Q: What is the target, and how does the starting design sit on it?

A: The target is a CI repressor from Acetobacter, possibly just one domain of it, and the binder is an antibody Fv.

Target: MKEAVVDRAIKLAGGPTELARRLNIKAPSIHSWRKIPPKRVLAVAEITGIAPWELRPDLYPTPKTLTGTLLADPQIQIEGELA

Starting design: VH: EVQLVQSGAEVKKPGASVKVSCKASGYTFTSYIIYWVRQAPGQGLEWIGEIFPPNGNTNFNEKFKSRATLTVDTSTSTAYLELSSLRSEDTAVYYCARSPPYAYWGQGTLVTVSS VL: DIQMTQSPSSLSASVGDRVTITCKASQNVKEYVAWFQQKPGKAPKGLIYSSDILQSGVPSRFSGSGSGTDFTLTISSLQPEDFATYYCQQQYSEYRTFGQGTKVEIK

In silico complex, binder last:
Amino acid sequence: MKEAVVDRAIKLAGGPTELARRLNIKAPSIHSWRKIPPKRVLAVAEITGIAPWELRPDLYPTPKTLTGTLLADPQIQIEGELA
Amino acid sequence: EVQLVQSGAEVKKPGASVKVSCKASGYTFTSYIIYWVRQAPGQGLEWIGEIFPPNGNTNFNEKFKSRATLTVDTSTSTAYLELSSLRSEDTAVYYCARSPPYAYWGQGTLVTVSS
Amino acid sequence: DIQMTQSPSSLSASVGDRVTITCKASQNVKEYVAWFQQKPGKAPKGLIYSSDILQSGVPSRFSGSGSGTDFTLTISSLQPEDFATYYCQQQYSEYRTFGQGTKVEIK
């Protein structure tokens, strides 16, 4: 069973053929993915804009500034300064 | 400020070859696929092929595979399309474009093939 | 080859109209269809990819939908600057195929 983030990555890349070309692999390999392979996580993140900790939270810890510190600092949150 | 700037118009005789350049700026050239598309006068868009600059790997529309060559020069961030054995039917505007899918396009290069 | 057939070939509409253009693939391309706008004498401009993802800088009156073989580009309220020819392209296979185009004329 393919994880939802795999399908989202493929969609944001523009398709399995597009993603495969940019990863220098064959498209059938992507079809077999249940999870993003560990050695592909950073490349997929760059291609799709999905953070590594969203692609593989088991391999990449979420940075402190995204999980709590930003929400705890009221001067950051509301003015739209995060990008 | 991603830009793709193409070489100027060409006039060729049947049987000749043409080489169109596409100079990229404003981004990391080796991170994105370069696509080539053409448009004959009054006609629609036709995909020619694509190249991935870091390894030079290509994929082609079968119609062009025997006559088209795609190359890159990463030191100048430039992609090239060469089309050989030109026919009058090859008269068209030739475009380069960049991923994510076709987000940025060159201005086009008119290639006219006439005797 | 996966053929992409657009309809209509051309249409005329008034400013403010809702315009719908369709694209039919000859086989299943999942959601991997893109839409392009081309004004006379200009390079094409990407509007939408993967059926419904709006490209950056594209006005929100443009939207896309579909999966499988049937795809739609919608302009919710046609503006004078939307006079153009629109193309779909399947991006699912290693072969990329454009539809034949739909010319939109403003009355």

Numbering runs sequentially along each chain rather than by an antibody scheme. All structures and binding effects here are computed, judged from predicted interfaces rather than measured.

The light chain covers the target's helical Ile10 to Leu12, the Gly14–Gly15 loop, and Pro16 and Thr17 in the next helix. The heavy chain meets Arg21 and Arg22 further along, and Asn24 in the following loop. Both chains reach the target's Glu18.

Q: The first mutant combines heavy Y32H, heavy P101A and light Y92W. Heavy Tyr32 rests against the target's Arg22, Pro101 grazes Ala13, Gly14 and Glu18, and light Tyr92 lies on Pro16, with a backbone hydrogen bond to Thr17. What happens?

A: Predicted affinity is higher, and this becomes the incumbent. Trp92 keeps both contacts and adds the target's His31, while His32 and Ala101 make only faint contact. The larger ring plausibly covers more surface, though no mutation is tested alone.

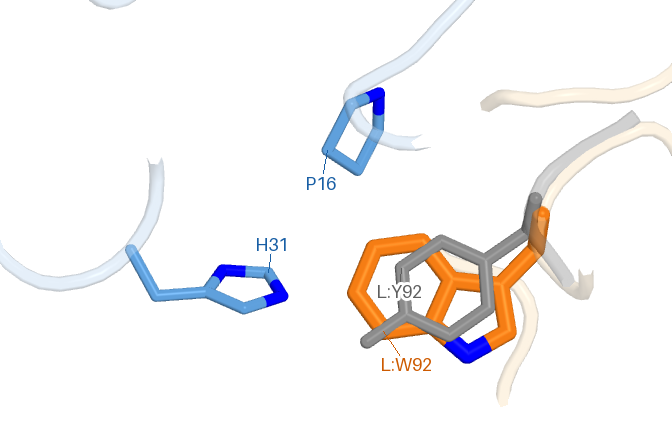
Light Y92W beside the target's Pro16 and His31, with the old side chain gray, the new one orange and target residues blue. Dashes in these pictures mark polar contacts in a single prediction; some don't hold up in repeat predictions, and the text doesn't count them.

Q: What about heavy F52Y with light Q91N? Phe52 lies against the target's Arg21 and Arg22, and Gln91 has a backbone hydrogen bond to Thr17.

A: The pair is expected to hurt. Both new residues keep those contacts, but light Arg96 loses its salt bridge to the target's Glu18, and light Trp92 its bond to Thr17. The cost may lie in a shifted CDR-L3.

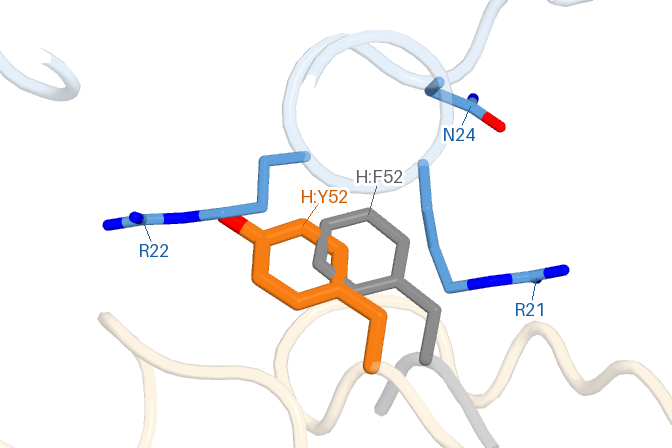
Heavy F52Y with the target's Arg21, Arg22 and Asn24.

Q: Next come heavy N57W, light Y32L and light Q91N. Asn57 brushes the target's Arg21 and Asn24, Tyr32 covers Lys11 and Gly14 to Pro16, and Gln91 bonds to Thr17.

A: The calculation disfavors them. Trp57 spreads over Arg21 and Asn24 to Lys26, but Leu32 holds only Gly15 and Asn91 loses the bond. Glycines leave backbone exposed, which a flat ring probably covers better than leucine.

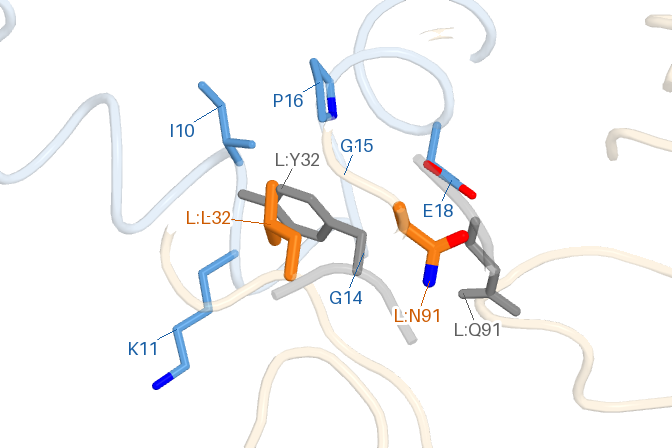
Light Y32L and Q91N near the target's Lys11, Gly14, Gly15, Pro16 and Glu18.

Q: How do heavy Y35Q, heavy F52L and light Y49F fare? Tyr35 hydrogen-bonds to the target's Glu18, Phe52 meets Arg21 and Arg22, and Tyr49 touches Leu12 and Gly14, bonding to Leu12's backbone.

A: Predicted affinity is lower. Gln35 and Leu52 hardly reach their partners, and Phe49, lacking the hydroxyl, keeps only Gly14. Contact thins in three places, so any could be responsible.

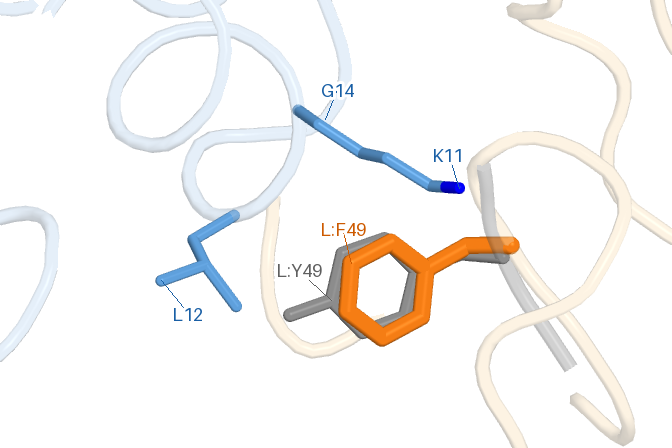
Light Y49F with the target's Lys11, Leu12 and Gly14.

Q: And light Q55A with light Q91N? Gln55 has no stable contact with the target, while Gln91 has its backbone bond to Thr17.

A: This mutant is disfavored. Ala55 stays clear and Asn91 keeps the bond, yet light Tyr49 and Trp92 lose their hydrogen bonds to the target, and light Tyr32 slips off Gly14. The effect seems indirect.

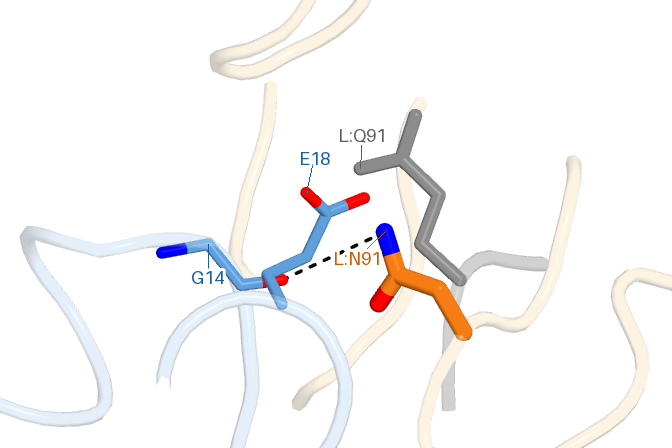
Light Q91N with the target's Gly14 and Glu18.

Q: Suppose heavy H32Y and light W92Y restore the tyrosines, alongside light R96P. His32 skims the target's Arg22, Trp92 covers Pro16 and His31, and Arg96 bonds to Thr17 and forms a salt bridge with Glu18.

A: That is expected to hurt. Tyr32 regains Arg22, but Tyr92 gives up His31 and Pro96 has no lasting contact. Proline offers neither charge nor a hydrogen-bond donor, a likely part of the cost.

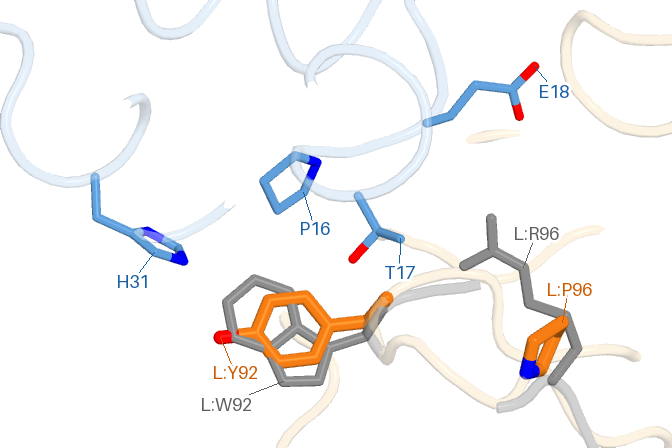
Light W92Y and R96P with the target's Pro16, Thr17, Glu18 and His31.

Q: What if heavy F52Y is paired with light Y49I? Phe52 sits against the target's Arg21 and Arg22, and Tyr49 against Leu12 and Gly14, with its bond to Leu12's backbone.

A: Predicted affinity drops below the incumbent's. Tyr52 only skims the arginines and Asn24, and Ile49 only skims Lys11, Leu12 and Gly14. Heavy His32 gains a hydrogen bond to Arg22, apparently too little to offset the looser fit.

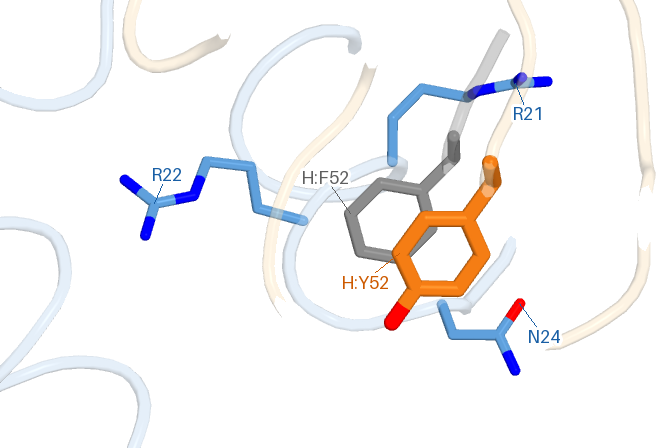
Heavy F52Y near the target's Arg21, Arg22 and Asn24.

Q: Now take heavy S99K, heavy A101F and light I53V. Ser99 and Ala101 graze the target's Glu18, Ser99 also Arg22, and Ile53 rests on Lys11 and Leu12.

A: The calculation strongly disfavors this, and it yields no reliable binding arrangement. Two bulky residues may crowd CDR-H3, but there are no contacts to check that against.

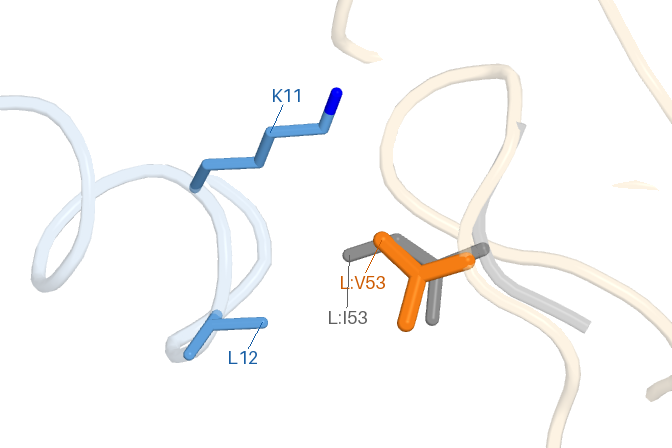
Light I53V with the target's Lys11 and Leu12.

Q: What of heavy Y102M with light Y49I? Tyr102 makes no consistent target contact, and Tyr49 still touches Leu12 and Gly14 and bonds to Leu12's backbone.

A: They are expected to help, and both carry forward. Ile49 makes a hydrophobic contact with Leu12, and Met102 brushes Glu18. Heavy Ala101 gains a backbone bond to Glu18, light Glu94 forms a salt bridge with Arg21, and light Ser93 takes over the Thr17 bond from Gln91 and Trp92. Since Y49I also appeared in a disfavored mutant, its partner seems to matter; Met102 may let the loops resettle.

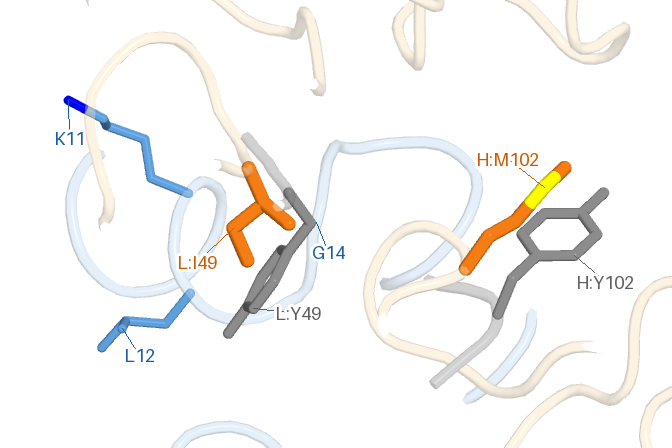
Light Y49I and heavy Y102M, with the target's Lys11, Leu12 and Gly14.

Q: On this background, what do light Q55A, Q91N and S93N do? Gln55 remains off the target, Gln91 now only grazes Gly14 to Thr17, and Ser93 has the backbone bond to Thr17.

A: Predicted affinity rises, making this the incumbent. Asn91 hydrogen-bonds to the target's Gly14 backbone and Glu18, Asn93 keeps the Thr17 bond, and Ala55 stays clear. The short amide seems to fit here. Q55A and Q91N were disfavored together earlier, so the gain probably depends on Asn93, the changed background, or both.

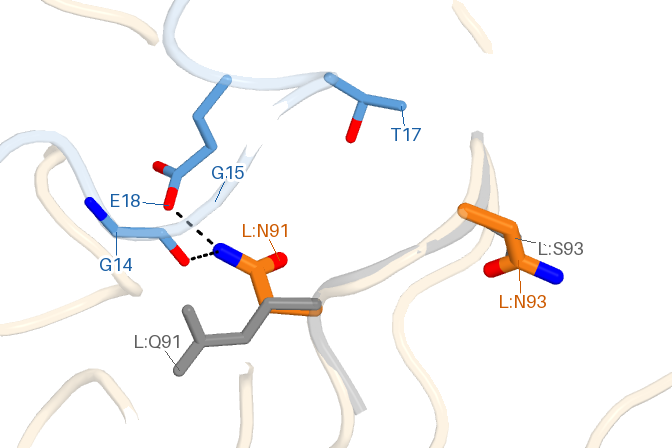
Light Q91N and S93N with the target's Gly14, Gly15, Thr17 and Glu18.

Q: Consider light N91F, W92P and N93S. Asn91 bonds to the target's Gly14 and Glu18, Trp92 covers Pro16 and His31, and Asn93 bonds to Thr17.

A: Predicted affinity is far lower. Phe91 lies on Gly14 and Gly15 without hydrogen bonds, Pro92 and Ser93 make only glancing contact, and light Arg96 loses its bond to Thr17. CDR-L3 appears to lose both polar anchors and aromatic cover.

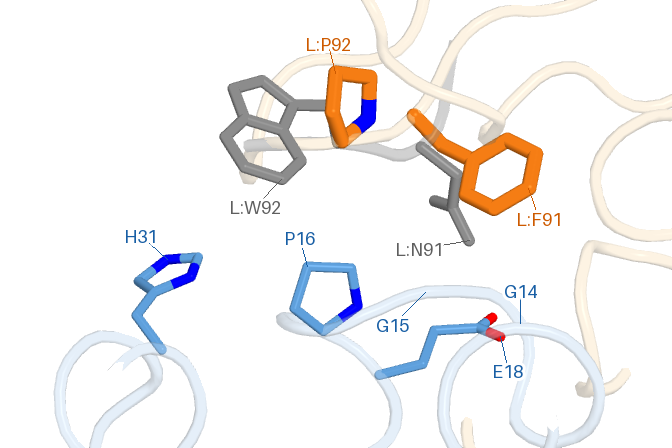
Light N91F and W92P with the target's Gly14, Gly15, Pro16, Glu18 and His31.

Q: And heavy F52Y, light D52Q and light N91K? Phe52 meets the target's Arg21 and Arg22, Asp52 forms a salt bridge with Lys11, and Asn91 bonds to Gly14 and Glu18.

A: These are expected to hurt badly, and the model cannot place the binder with confidence. Glutamine removes the charge facing Lys11, and lysine may be too long for Asn91's spot, but both ideas are conjecture.

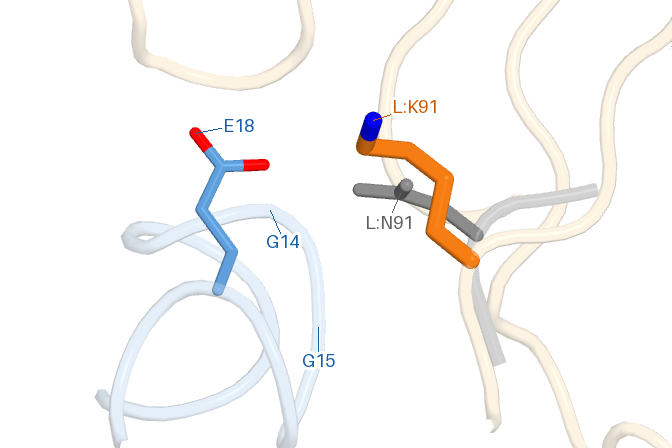
Light N91K with the target's Gly14, Gly15 and Glu18.

Q: How about heavy A101V with light R96N? Ala101 has a backbone bond to the target's Glu18, while Arg96 bonds to Thr17 and sits near the like-charged Arg21.

A: The pair is heavily disfavored. Val101 touches Gly14 and Glu18 but loses the bond, Asn96 only brushes Glu18, and heavy Pro100 leaves Ala13. Any relief from charge repulsion seems outweighed by the lost hydrogen bonds.

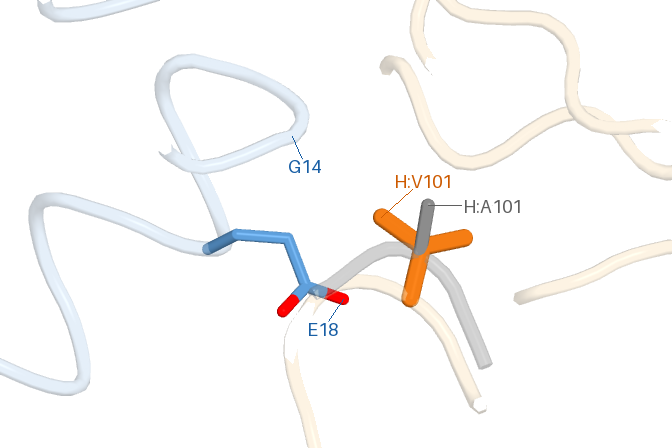
Heavy A101V with the target's Gly14 and Glu18.

Q: Next are heavy Y35H, heavy F52Q and light N93L. Tyr35 bonds to the target's Glu18, Phe52 lies against both arginines, and Asn93 bonds to Thr17 through the backbone.

A: Predicted affinity falls sharply. His35 and Leu93 keep those bonds, and Gln52 holds Arg21 but not Arg22. An aromatic face suits arginine's flat charged group, so losing it may matter, though the contacts hardly explain so large a drop.

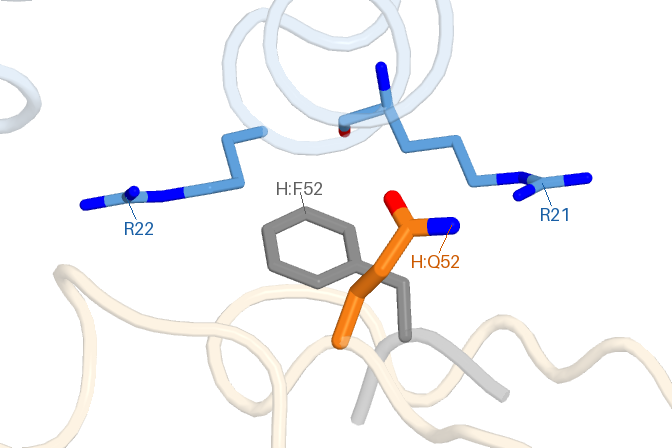
Heavy F52Q with the target's Arg21 and Arg22.

Q: What if heavy Y35H comes with light I53W and N93Q? Tyr35 and Asn93 bond to the target's Glu18 and Thr17, and Ile53 rests on Lys11 and Leu12.

A: The calculation strongly disfavors it and finds no dependable pose. Tryptophan may be too large against that helix, but the three effects cannot be separated.

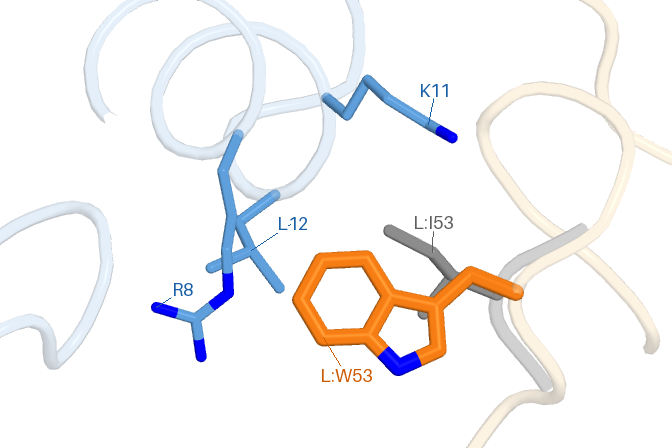
Light I53W, laid onto the earlier design's pose, with the target's Arg8, Lys11 and Leu12.

Q: And heavy Y35W with heavy S99A? Tyr35 bonds to the target's Glu18, and Ser99 grazes Glu18 and Arg22.

A: Predicted affinity is much lower. Both new residues merely brush Glu18. Heavy His32 lets go of Arg22, and the bond to Asn24 passes from heavy Asn55 to Asn57. The bulkier ring may shift the heavy chain while failing to replace the hydroxyl.

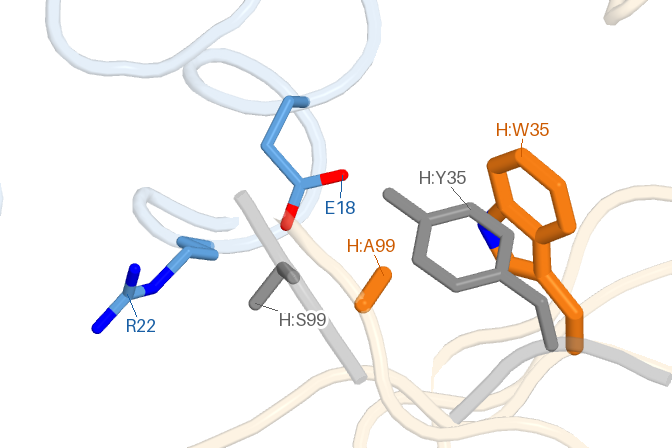
Heavy Y35W and S99A with the target's Glu18 and Arg22.

Q: What happens with heavy S31P and Y35D? Ser31 has a backbone bond to the target's Arg22, and Tyr35 its bond to Glu18.

A: A large loss of affinity is predicted. Pro31 keeps its bond, but Asp35 makes no stable contact, and heavy His32 no longer rests against Arg22. Aspartate is short and shares Glu18's charge, making it the likelier cause.

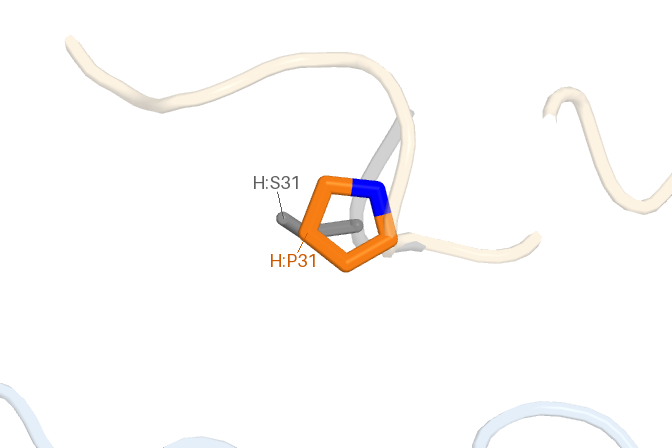
Heavy S31P, with no target residue close enough to be drawn.

Q: And heavy Y35S with N55R? Tyr35 hydrogen-bonds to the target's Glu18, and Asn55 to Asn24.

A: They are expected to hurt considerably. Ser35 has a hydroxyl but apparently lacks the reach, and Arg55 touches Asn24 without bonding. Light Arg96 gains a salt bridge to Glu18, while heavy His32 loses Arg22 and heavy Pro100 loses Ala13.

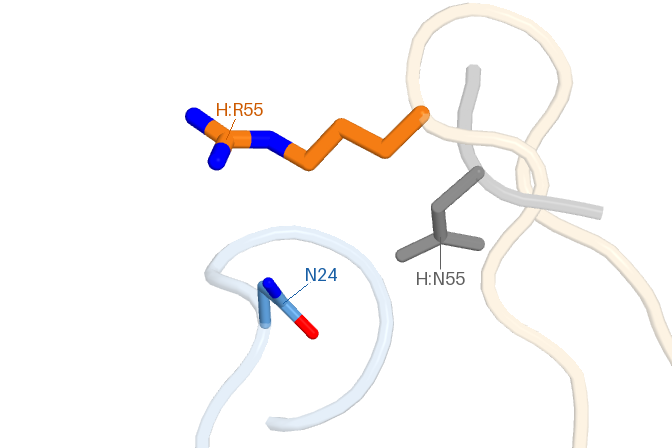
Heavy N55R with the target's Asn24.

Q: Which design comes out best overall?

A: The incumbent carrying heavy Y32H, P101A and Y102M with light Y49I, Q55A, Q91N, Y92W and S93N. The calculation favors it far above the start and models its interface confidently.

Final design: VH: EVQLVQSGAEVKKPGASVKVSCKASGYTFTSHIIYWVRQAPGQGLEWIGEIFPPNGNTNFNEKFKSRATLTVDTSTSTAYLELSSLRSEDTAVYYCARSPAMAYWGQGTLVTVSS VL: DIQMTQSPSSLSASVGDRVTITCKASQNVKEYVAWFQQKPGKAPKGLIISSDILASGVPSRFSGSGSGTDFTLTISSLQPEDFATYYCQQNWNEYRTFGQGTKVEIK

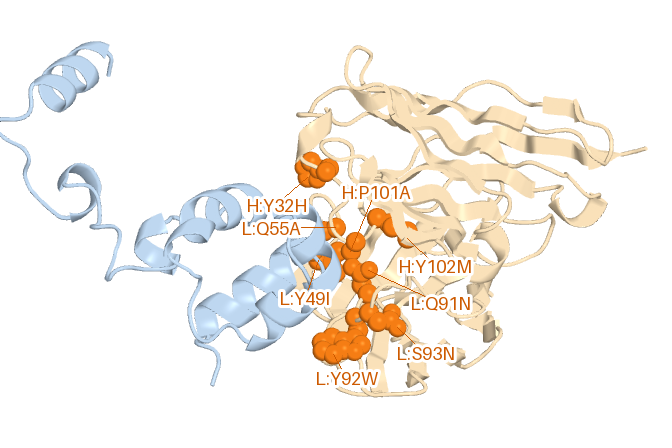
The whole final complex, target pale blue and binder pale orange, with side chains that differ from the start as orange spheres.

Q: What does this target want from a binder?

A: The predictions favor hydrogen bonds around the target's Thr17 and Glu18. Heavy Tyr35, the backbone of heavy Ala101 and light Asn91 meet Glu18, while light Asn93 and Arg96 meet Thr17. They favor aromatic cover on either side: light Tyr32 over Gly15 and Pro16, light Trp92 over Pro16 and His31, and heavy Phe52 against Arg21 and Arg22, with heavy His32 also on Arg22.

Acidic residues answer the target's positive charges, light Asp52 at Lys11 and heavy Glu50 and light Glu94 at Arg21. Medium-sized hydrophobic residues, light Ile49 and Ile53, suit Leu12.

The predictions disfavor mutants that replace heavy Tyr35, heavy Phe52 or light Arg96, or put bulk at heavy 101 or light 91. Those mutations always came with others, so these are patterns rather than isolated effects.